# Fitting a minibinder to the strands of a SipL SPOCS domain

A site built from β-strands poses a double chemical problem: exposed backbone groups need hydrogen-bond partners, while the mixed oily and polar side chains between them need a matching surface. Here the site belongs to a SipL SPOCS domain-containing protein from Sulfobacillus acidophilus, and the binder has 81 residues. All structures and binding effects below are computed, not measured.

Target sequence: MSTGEETCQELCTAISTVITALIDADGVCDYPVSDIPIHDVVVTGCAIASVRTFRVSDDTILVTVEAVVEFNFNAIQPDGNAVTQHAECGTTIEFLLNLLPPLTFFDQPCTPELECQAVYAGFDPQIGAEEFIVTVTGTVSCPACESAVVNVKLCPVSSES

Starting binder: SEDFSISEPTLDSDPEIDDDGNVITTTINTQIVTVDGHEFELEIVIETTVDKDGNVTSEIKDAPAKLLEPDGPWELYVDIN

Backbone model:
């Protein structure tokens, strides 16, 4: 028999939320051309090749993002003409997430939102190549869930403000 | 009913970085709950924090409730402690 007095009601629920991690990763790519002037590096694409999660332990996952930075540059030929080249440079971003209770993971993909940069880093005579450095920054947002017990009580609204 | 209708969470704002380098994400999870025959829209505000070592914690920051049906002089007290 329920009483007429105040009763707390527990809500046991799975609450969806989002975990966001920052990323900042570099990639280095070699373009095997002779030592020639390079100008006007312009990023043309910032592509996500893959996003994966692997369970490492009960509370820990490894998130792996493979990104490809697409860019153009001008190579100044011996005759002085500029020739536009297209290049791609990949990098892998890996990080661990350790979820503390009450958080758990959904088995759903994370969503990266990335910003890409590319710069010319000079000719490396040891490799015999023009060197480019790409930088991938941004966020990775992973869906998560927590089980919560929330106590609620139905109350009359006060007639006084 | 005893079943909840769970909507997709929405981001309340862009992620923030605190003075210790933690990444803080705030989401709103909206649920319809029925308590003693009164239906409420509950907006659960959740803050997740990722520290520099990848440790993730969460905290319920607020859970305002709005009476939907039936209309009347009722409010829902929510203990988020």
């Amino acid at each position: 028999m329920s009483t007429g007095e105040e009763t707390c009601q527990e809500l046991c629920t799975a609450i969806s939320t989002v975990i966001t991690a920052l990323i900042d990763a570099d990639g280095v790519c070699d373009y095997p051309v002779s030592d020639i002037p390079i100008h006007d590096v312009v990023v043309t694409g910032c592509a996500i090749a893959s996003v994966r999660t692997f369970r490492v332990s009960d509370d820990t996952i490894l998130v792996t993002v493979e990104a490809v930075v697409e860019f153009n540059f001008n190579a100044i030929q011996p005759d002085g003409n500029a020739v536009t080249q297209h290049a791609e440079c990949g990098t892998t971003i890996e990080f661990l997430l350790n979820l503390l209770p009450p958080l758990t993971f959904f088995d759903q993909p994370c969503t990266p939102e990335l910003e890409c940069q590319a710069v010319y880093a000079g000719f490396d005579p040891q490799i015999g190549a023009e060197e480019f450095i790409v930088t991938v920054t941004g966020t990775v947002s992973c869906p998560a869930c927590e089980s919560a017990v929330v106590n609620v009580k139905l109350c009359p609204v006060s007639s006084e403000s | 009913s005893e079943d909840f209708s769970i909507s997709e969470p929405t981001l309340d704002s862009d992620p923030e970085i605190d003075d210790d380098g933690n990444v803080i994400t705030t989401t709103i999870n909206t649920q319809i709950v029925t308590v003693d025959g009164h239906e409420f829209e509950l907006e659960i505000v959740i803050e997740t924090t990722v520290d520099k070592d990848g440790n993730v914690t969460s905290e319920i920051k607020d859970a305002p409730a709005k009476l939907l049906e039936p209309d009347g002089p009722w409010e829902l007290y929510v203990d988020i402690n």

Each step makes two substitutions in the working design, the best binder so far.

## The strand faces and the C-terminal edge

Problem 1. What do I6L/T48V do to the starting binder?

Solution. The pair comes out ahead in the prediction and gives the new working design. V48 gives up threonine's hydrogen bond to the target V18 backbone, keeps target T17 and reaches target I19. L6 settles against target S16 and F106, where isoleucine only grazed the surface. Better nonpolar contact may explain the gain, but neither substitution is isolated.

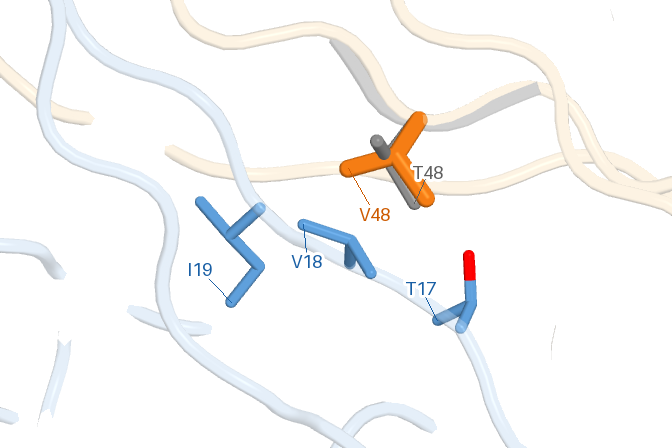
T48V beside target T17, V18 and I19, with the old side chain gray, the new one orange and target residues blue. Throughout, dashed lines are the polar contacts of just the one model drawn; the description keeps to bonds found in a majority of the models.

Problem 2. How does P73D/Y77L compare?

Solution. It ranks level, so the working design stays. Both positions keep their backbone hydrogen bonds, to target V157 and K153 respectively, and these need no particular side chain. L77 simply trades side-chain contact with target K153 for C155.

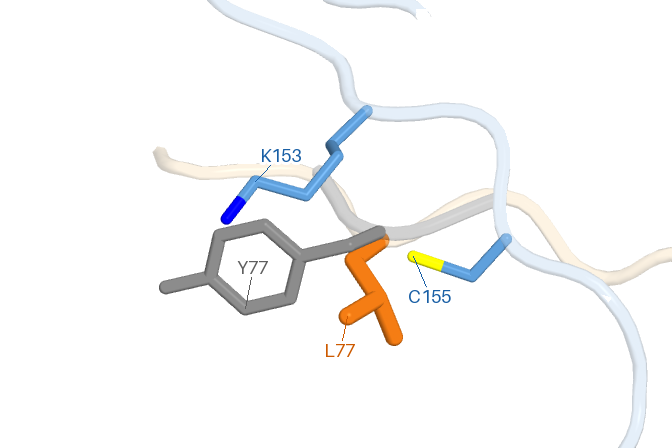
Y77L with target K153 and C155.

Problem 3. What follows from Q31K/L76F?

Solution. The predicted effect is neutral, and neither is kept. K31 hydrogen-bonds to the target A14 backbone instead of T13. F76 loses leucine's fit against target V152, but binder V35 and F40 now reach that residue, perhaps compensating.

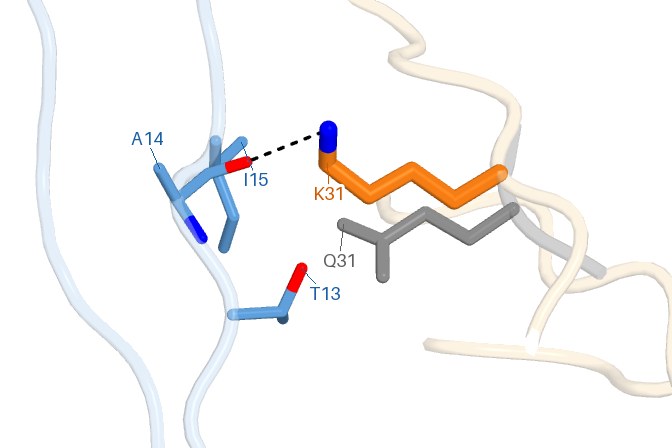
Q31K near target T13, A14 and I15.

## Around target I19 and L154

Problem 4. Where does F40A/V56Y rank?

Solution. Far lower, and it is dropped. A40 loses the ring that covered target L154. Binder V56 sits among target I19, L97, N98, L99 and L103, with backbone hydrogen bonds to N98 and L100. Tyrosine keeps those bonds and adds one to the target T20 backbone, yet loses side-chain contact with N98 and L103. Either disturbed hydrophobic patch could be responsible.

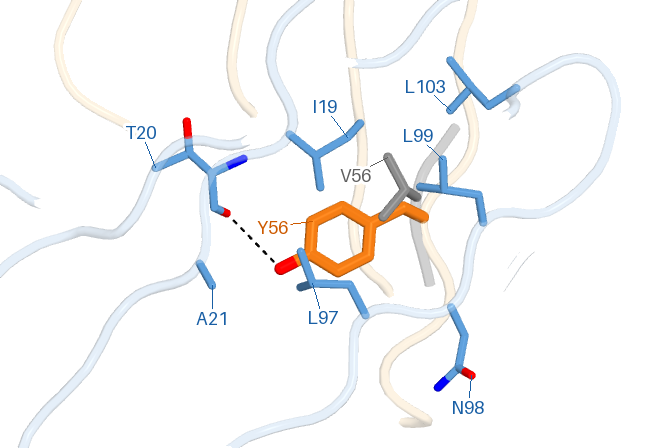
V56Y among target I19, T20, L97, L99 and L103.

Problem 5. What about S5L/Q31D?

Solution. The prediction hardly moves, and the working design stands. Binder position 5 has no stable contact either way. D31 lets go of target T13, suggesting that glutamine's hydrogen bond there is dispensable.

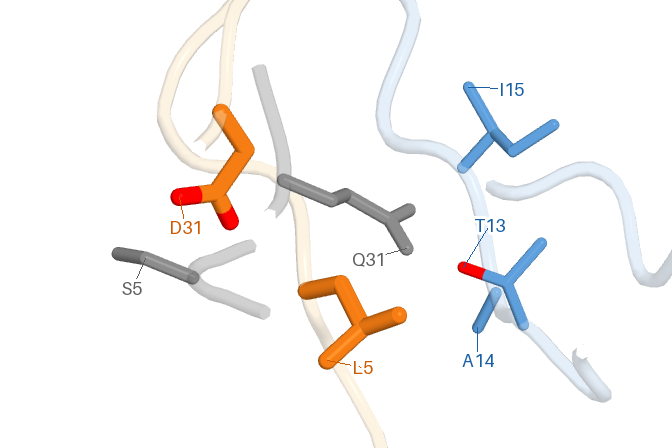
Q31D and S5L, with target T13, A14 and I15.

Problem 6. How does the binder respond to W74L/Y77D?

Solution. It ranks about the same, and neither is adopted. Tryptophan spans target L154, C155 and P156, whereas leucine reaches only L154. D77 retains just the backbone bond to target K153. This edge seems to tolerate less side-chain coverage.

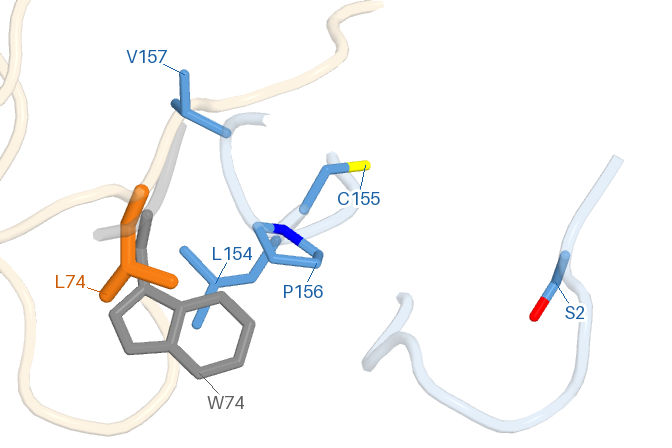
W74L beside target L154, C155 and P156.

Problem 7. What is expected of V56W/E75G?

Solution. A much weaker binder is expected, so the pair is discarded. W56 still meets target I19 and L103, but loses L97, L99 and the backbone bond to L100. Its large ring probably fits poorly. G75 keeps the backbone bond to target C155 while shedding side-chain contacts with C155 and V157, which may also cost something.

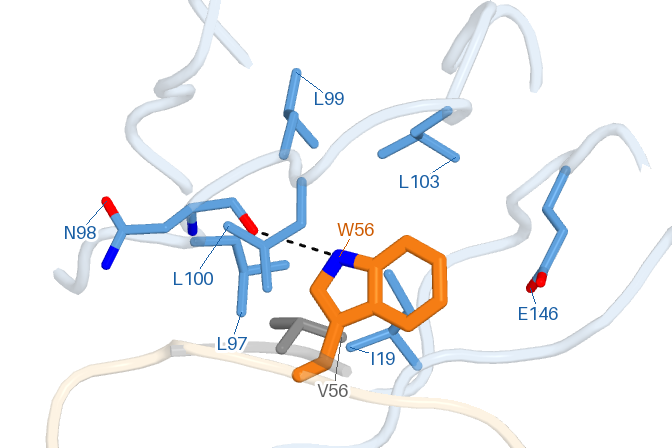
W56 in place of valine, with target I19, L97, L99, L100 and L103.

Problem 8. And V56I/D79E?

Solution. This variant falls behind in the prediction and is set aside. Isoleucine is only one carbon larger than valine, yet it loses target L99 and the backbone bond to L100. E79 keeps its backbone bond to target N151, though not its side-chain contact. The pattern suggests little spare room at binder position 56.

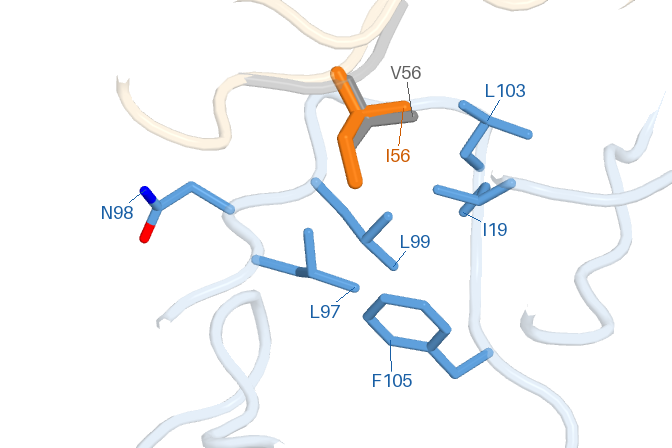
V56I among target I19, L97, N98, L99 and L103.

## The binder's N-terminal strands and their neighbours

Problem 9. Does P9F/D79L alter the ranking?

Solution. Not appreciably, and the working design remains. F9 adds target V18 to proline's contacts with S16 and T17, while L79 meets target N151 just as aspartate does. Extra hydrophobic surface brings no evident reward here.

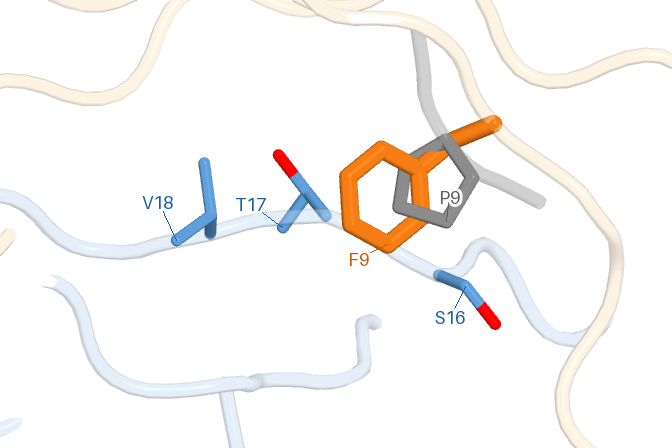
P9F over target S16, T17 and V18.

Problem 10. What comes of S1I/V33I?

Solution. The predicted effect is negligible, so both are left out. I1 gains contact with target C145, and I33 rests on target L11 as valine does. A new contact at a chain end, often a mobile place, may be worth little.

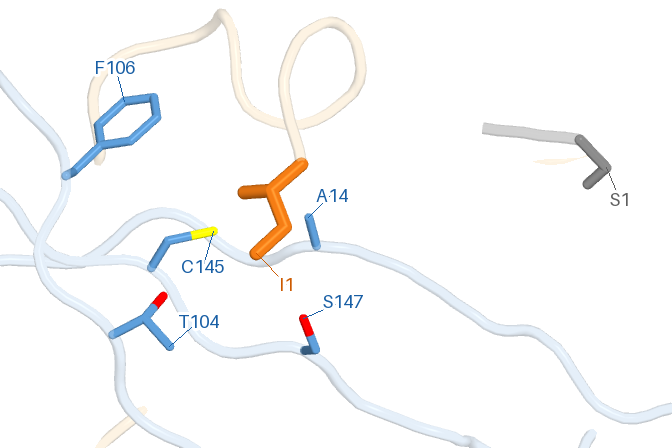
S1I near target C145, with the old binder laid onto the new pose.

Problem 11. How does P15Q/I46L fare?

Solution. It ties in the prediction and is not retained. Q15 gains a hydrogen bond to target T20 as binder T25 loses one, plausibly an even exchange. L46 preserves isoleucine's contacts with target T17 and E146.

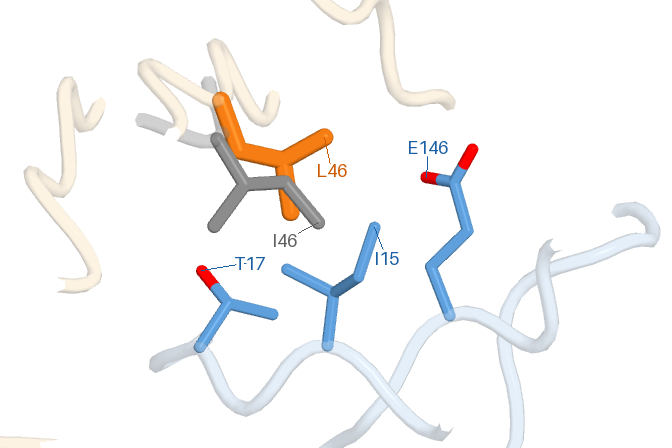
I46L with target I15, T17 and E146.

Problem 12. What happens with P15V/Y77L?

Solution. The pair ranks higher and becomes the working design. V15 lies against target T20 as proline does, and L77 again shifts from target K153 to C155. Nearby, binder L11 meets target S16 while binder P9 withdraws. Valine suits a strand better than proline, and Y77L brought no gain in step 2, so P15V is the likelier contributor, although it is never tested alone.

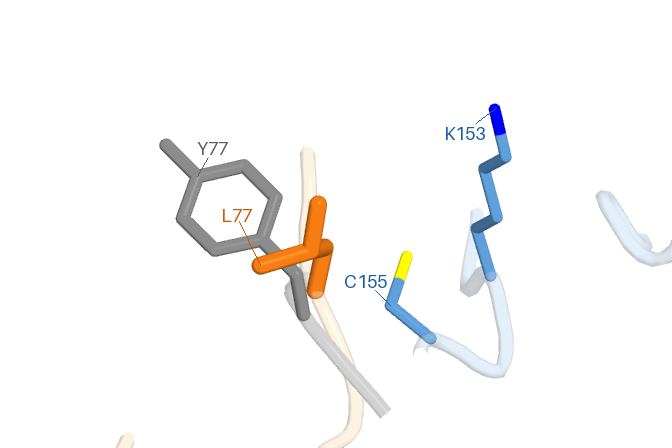
Y77L beside target K153 and C155.

## The paired edge and the central contacts

Problem 13. What do E75D/D79E change?

Solution. Very little in the ranking, and neither is carried forward. The shorter D75 loses side-chain contact with target C155 and V157, but the backbone bonds from these two positions to target C155 and N151 survive. This tolerance for D79E also points toward V56I as the cost in step 8.

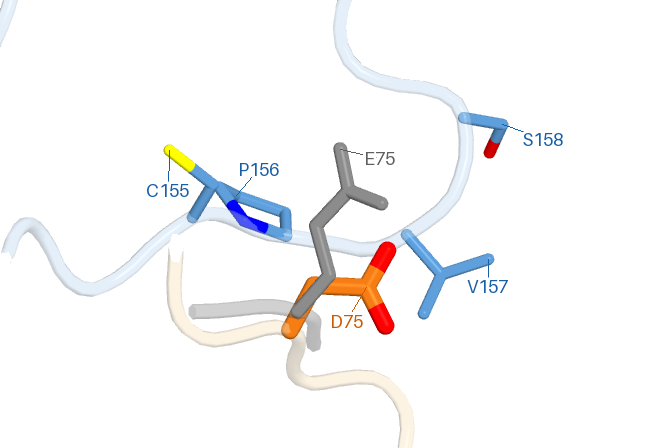
E75D near target C155, P156 and V157.

Problem 14. Where does S58F/L77E land?

Solution. Behind the working design in the prediction, so it is dropped. F58 cannot make serine's hydrogen bond to target E146, and binder V56 loses target L103. E77 gives up contact with target C155. Since an acid at 77 was tolerated in step 6, suspicion leans toward the ring at 58.

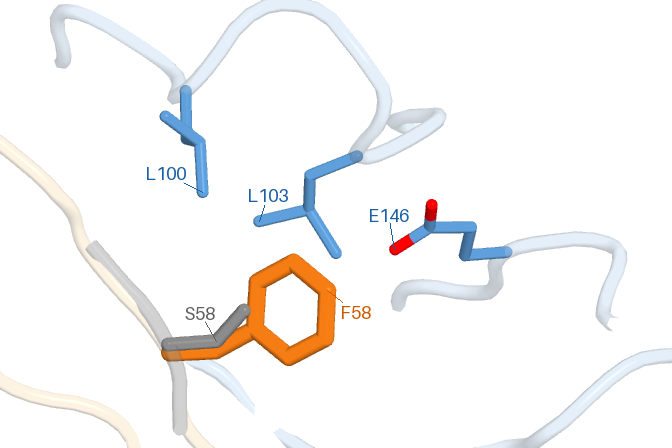
S58F with target L100, L103 and E146.

Problem 15. What is the effect of L11A/L77I?

Solution. The predicted effect is negative, and the pair is not kept. The binder's L11 covers target S16 and T17, whereas alanine only brushes S16. I77 holds the backbone bond to target K153 but misses C155. Both reduce side-chain contact, and their shares cannot be separated.

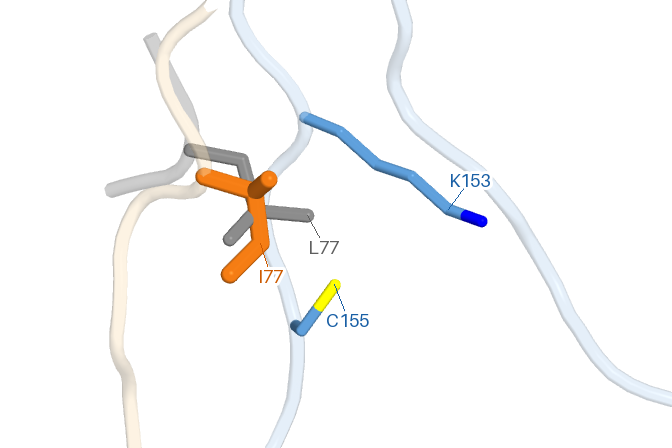
L77I beside target K153 and C155.

Problem 16. How about L11H/V33Y?

Solution. This is expected to be a weaker binder, and the working design stays. Y33 keeps target L11 and adds a hydrogen bond to target T13, but binder H11 makes no lasting contact. Together with step 15, this suggests that leucine's nonpolar reach toward target S16 and T17 matters.

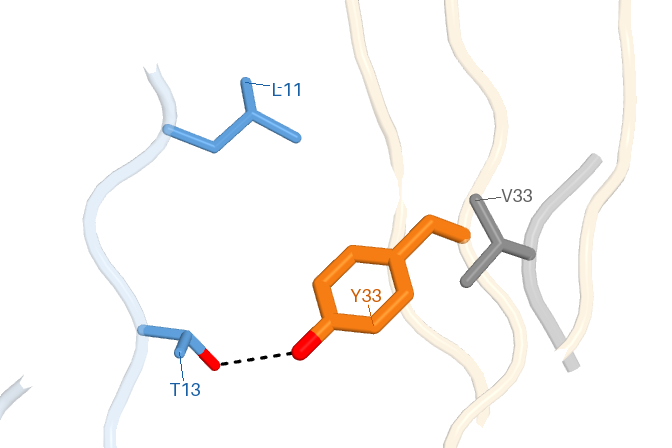
V33Y against target L11 and T13.

Problem 17. What if L6I/L77Y restores two starting residues?

Solution. The ranking is essentially unchanged, so both leucines remain. I6 touches target L11 as leucine does, and Y77 swaps target C155 for C8 and K153. By inference, the earlier gains owe more to V48 and V15, which this variant retains.

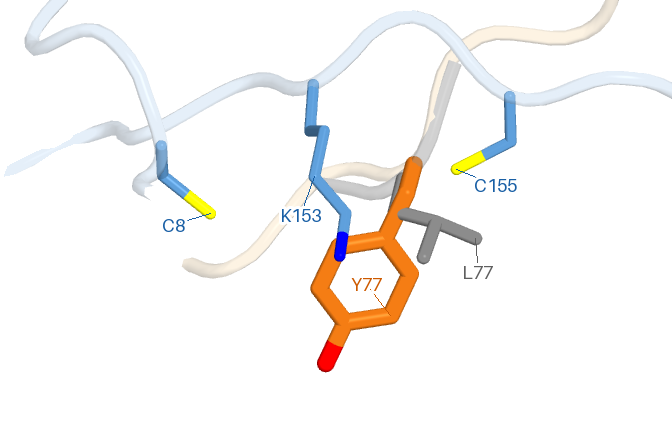
L77Y with target C8, K153 and C155.

Problem 18. How does L6D/V56P compare?

Solution. It ranks lower and is rejected. D6 leaves target L11, as a charge beside an oily side chain might. Proline has no backbone NH, and P56 loses both backbone bonds, to target N98 and L100, along with contact to L97 and L99. Either substitution could contribute.

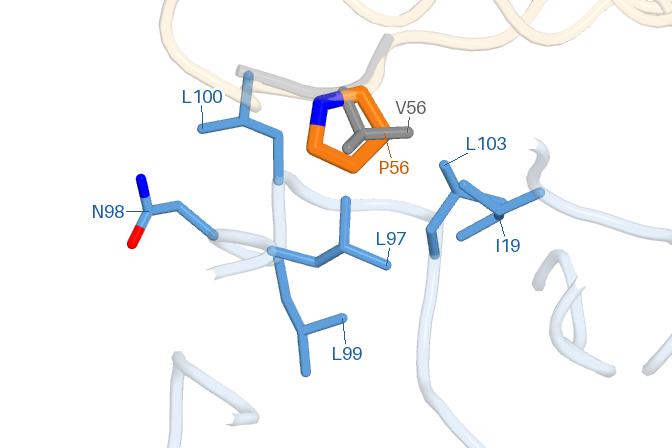
V56P among target I19, L97, N98, L99, L100 and L103.

## The whole interface

The best design comes from step 12 and carries I6L/P15V/T48V/Y77L. It ranks far higher than the start, with a confidently predicted interface.

Final binder: SEDFSLSEPTLDSDVEIDDDGNVITTTINTQIVTVDGHEFELEIVIEVTVDKDGNVTSEIKDAPAKLLEPDGPWELLVDIN

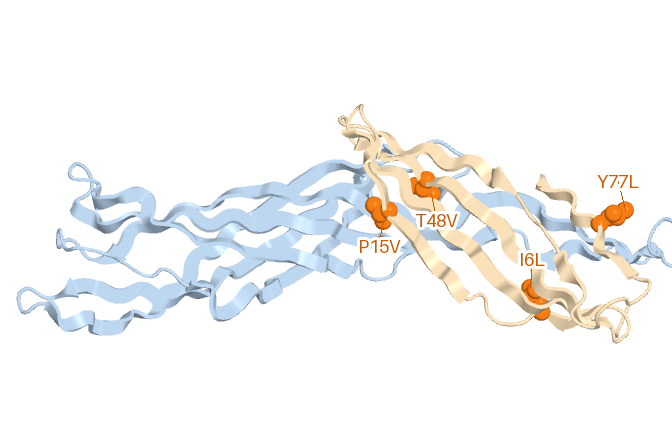
The final complex, with the target pale blue, the binder pale orange and side chains that differ from the start as orange spheres.

The predictions favor a binder that pairs its backbone with two stretches of the target. Binder positions 54 and 56 bond to target N98 and L100, and the odd positions from 73 to 81 run along target V157 to V149. The second stretch accepts varied side chains in several variants that preserve its backbone bonds.

The first appears more demanding. Valine is favored at binder position 56, among target I19, L97, L99 and L103: every variant with tyrosine, tryptophan, isoleucine or proline there ranks lower, though each includes a second substitution. Nearby, small polar S58 suits target E146.

Elsewhere the predictions favor valine at binder 48 against target I19 and at 15 against T20, leucine at 11 across target S16 and T17, and leucine or isoleucine at 6. They also suggest keeping F40 over target L154. The changes to avoid are added bulk at 56 or 58, proline at 56, and trimming or making polar the side chains at 6, 11 and 40.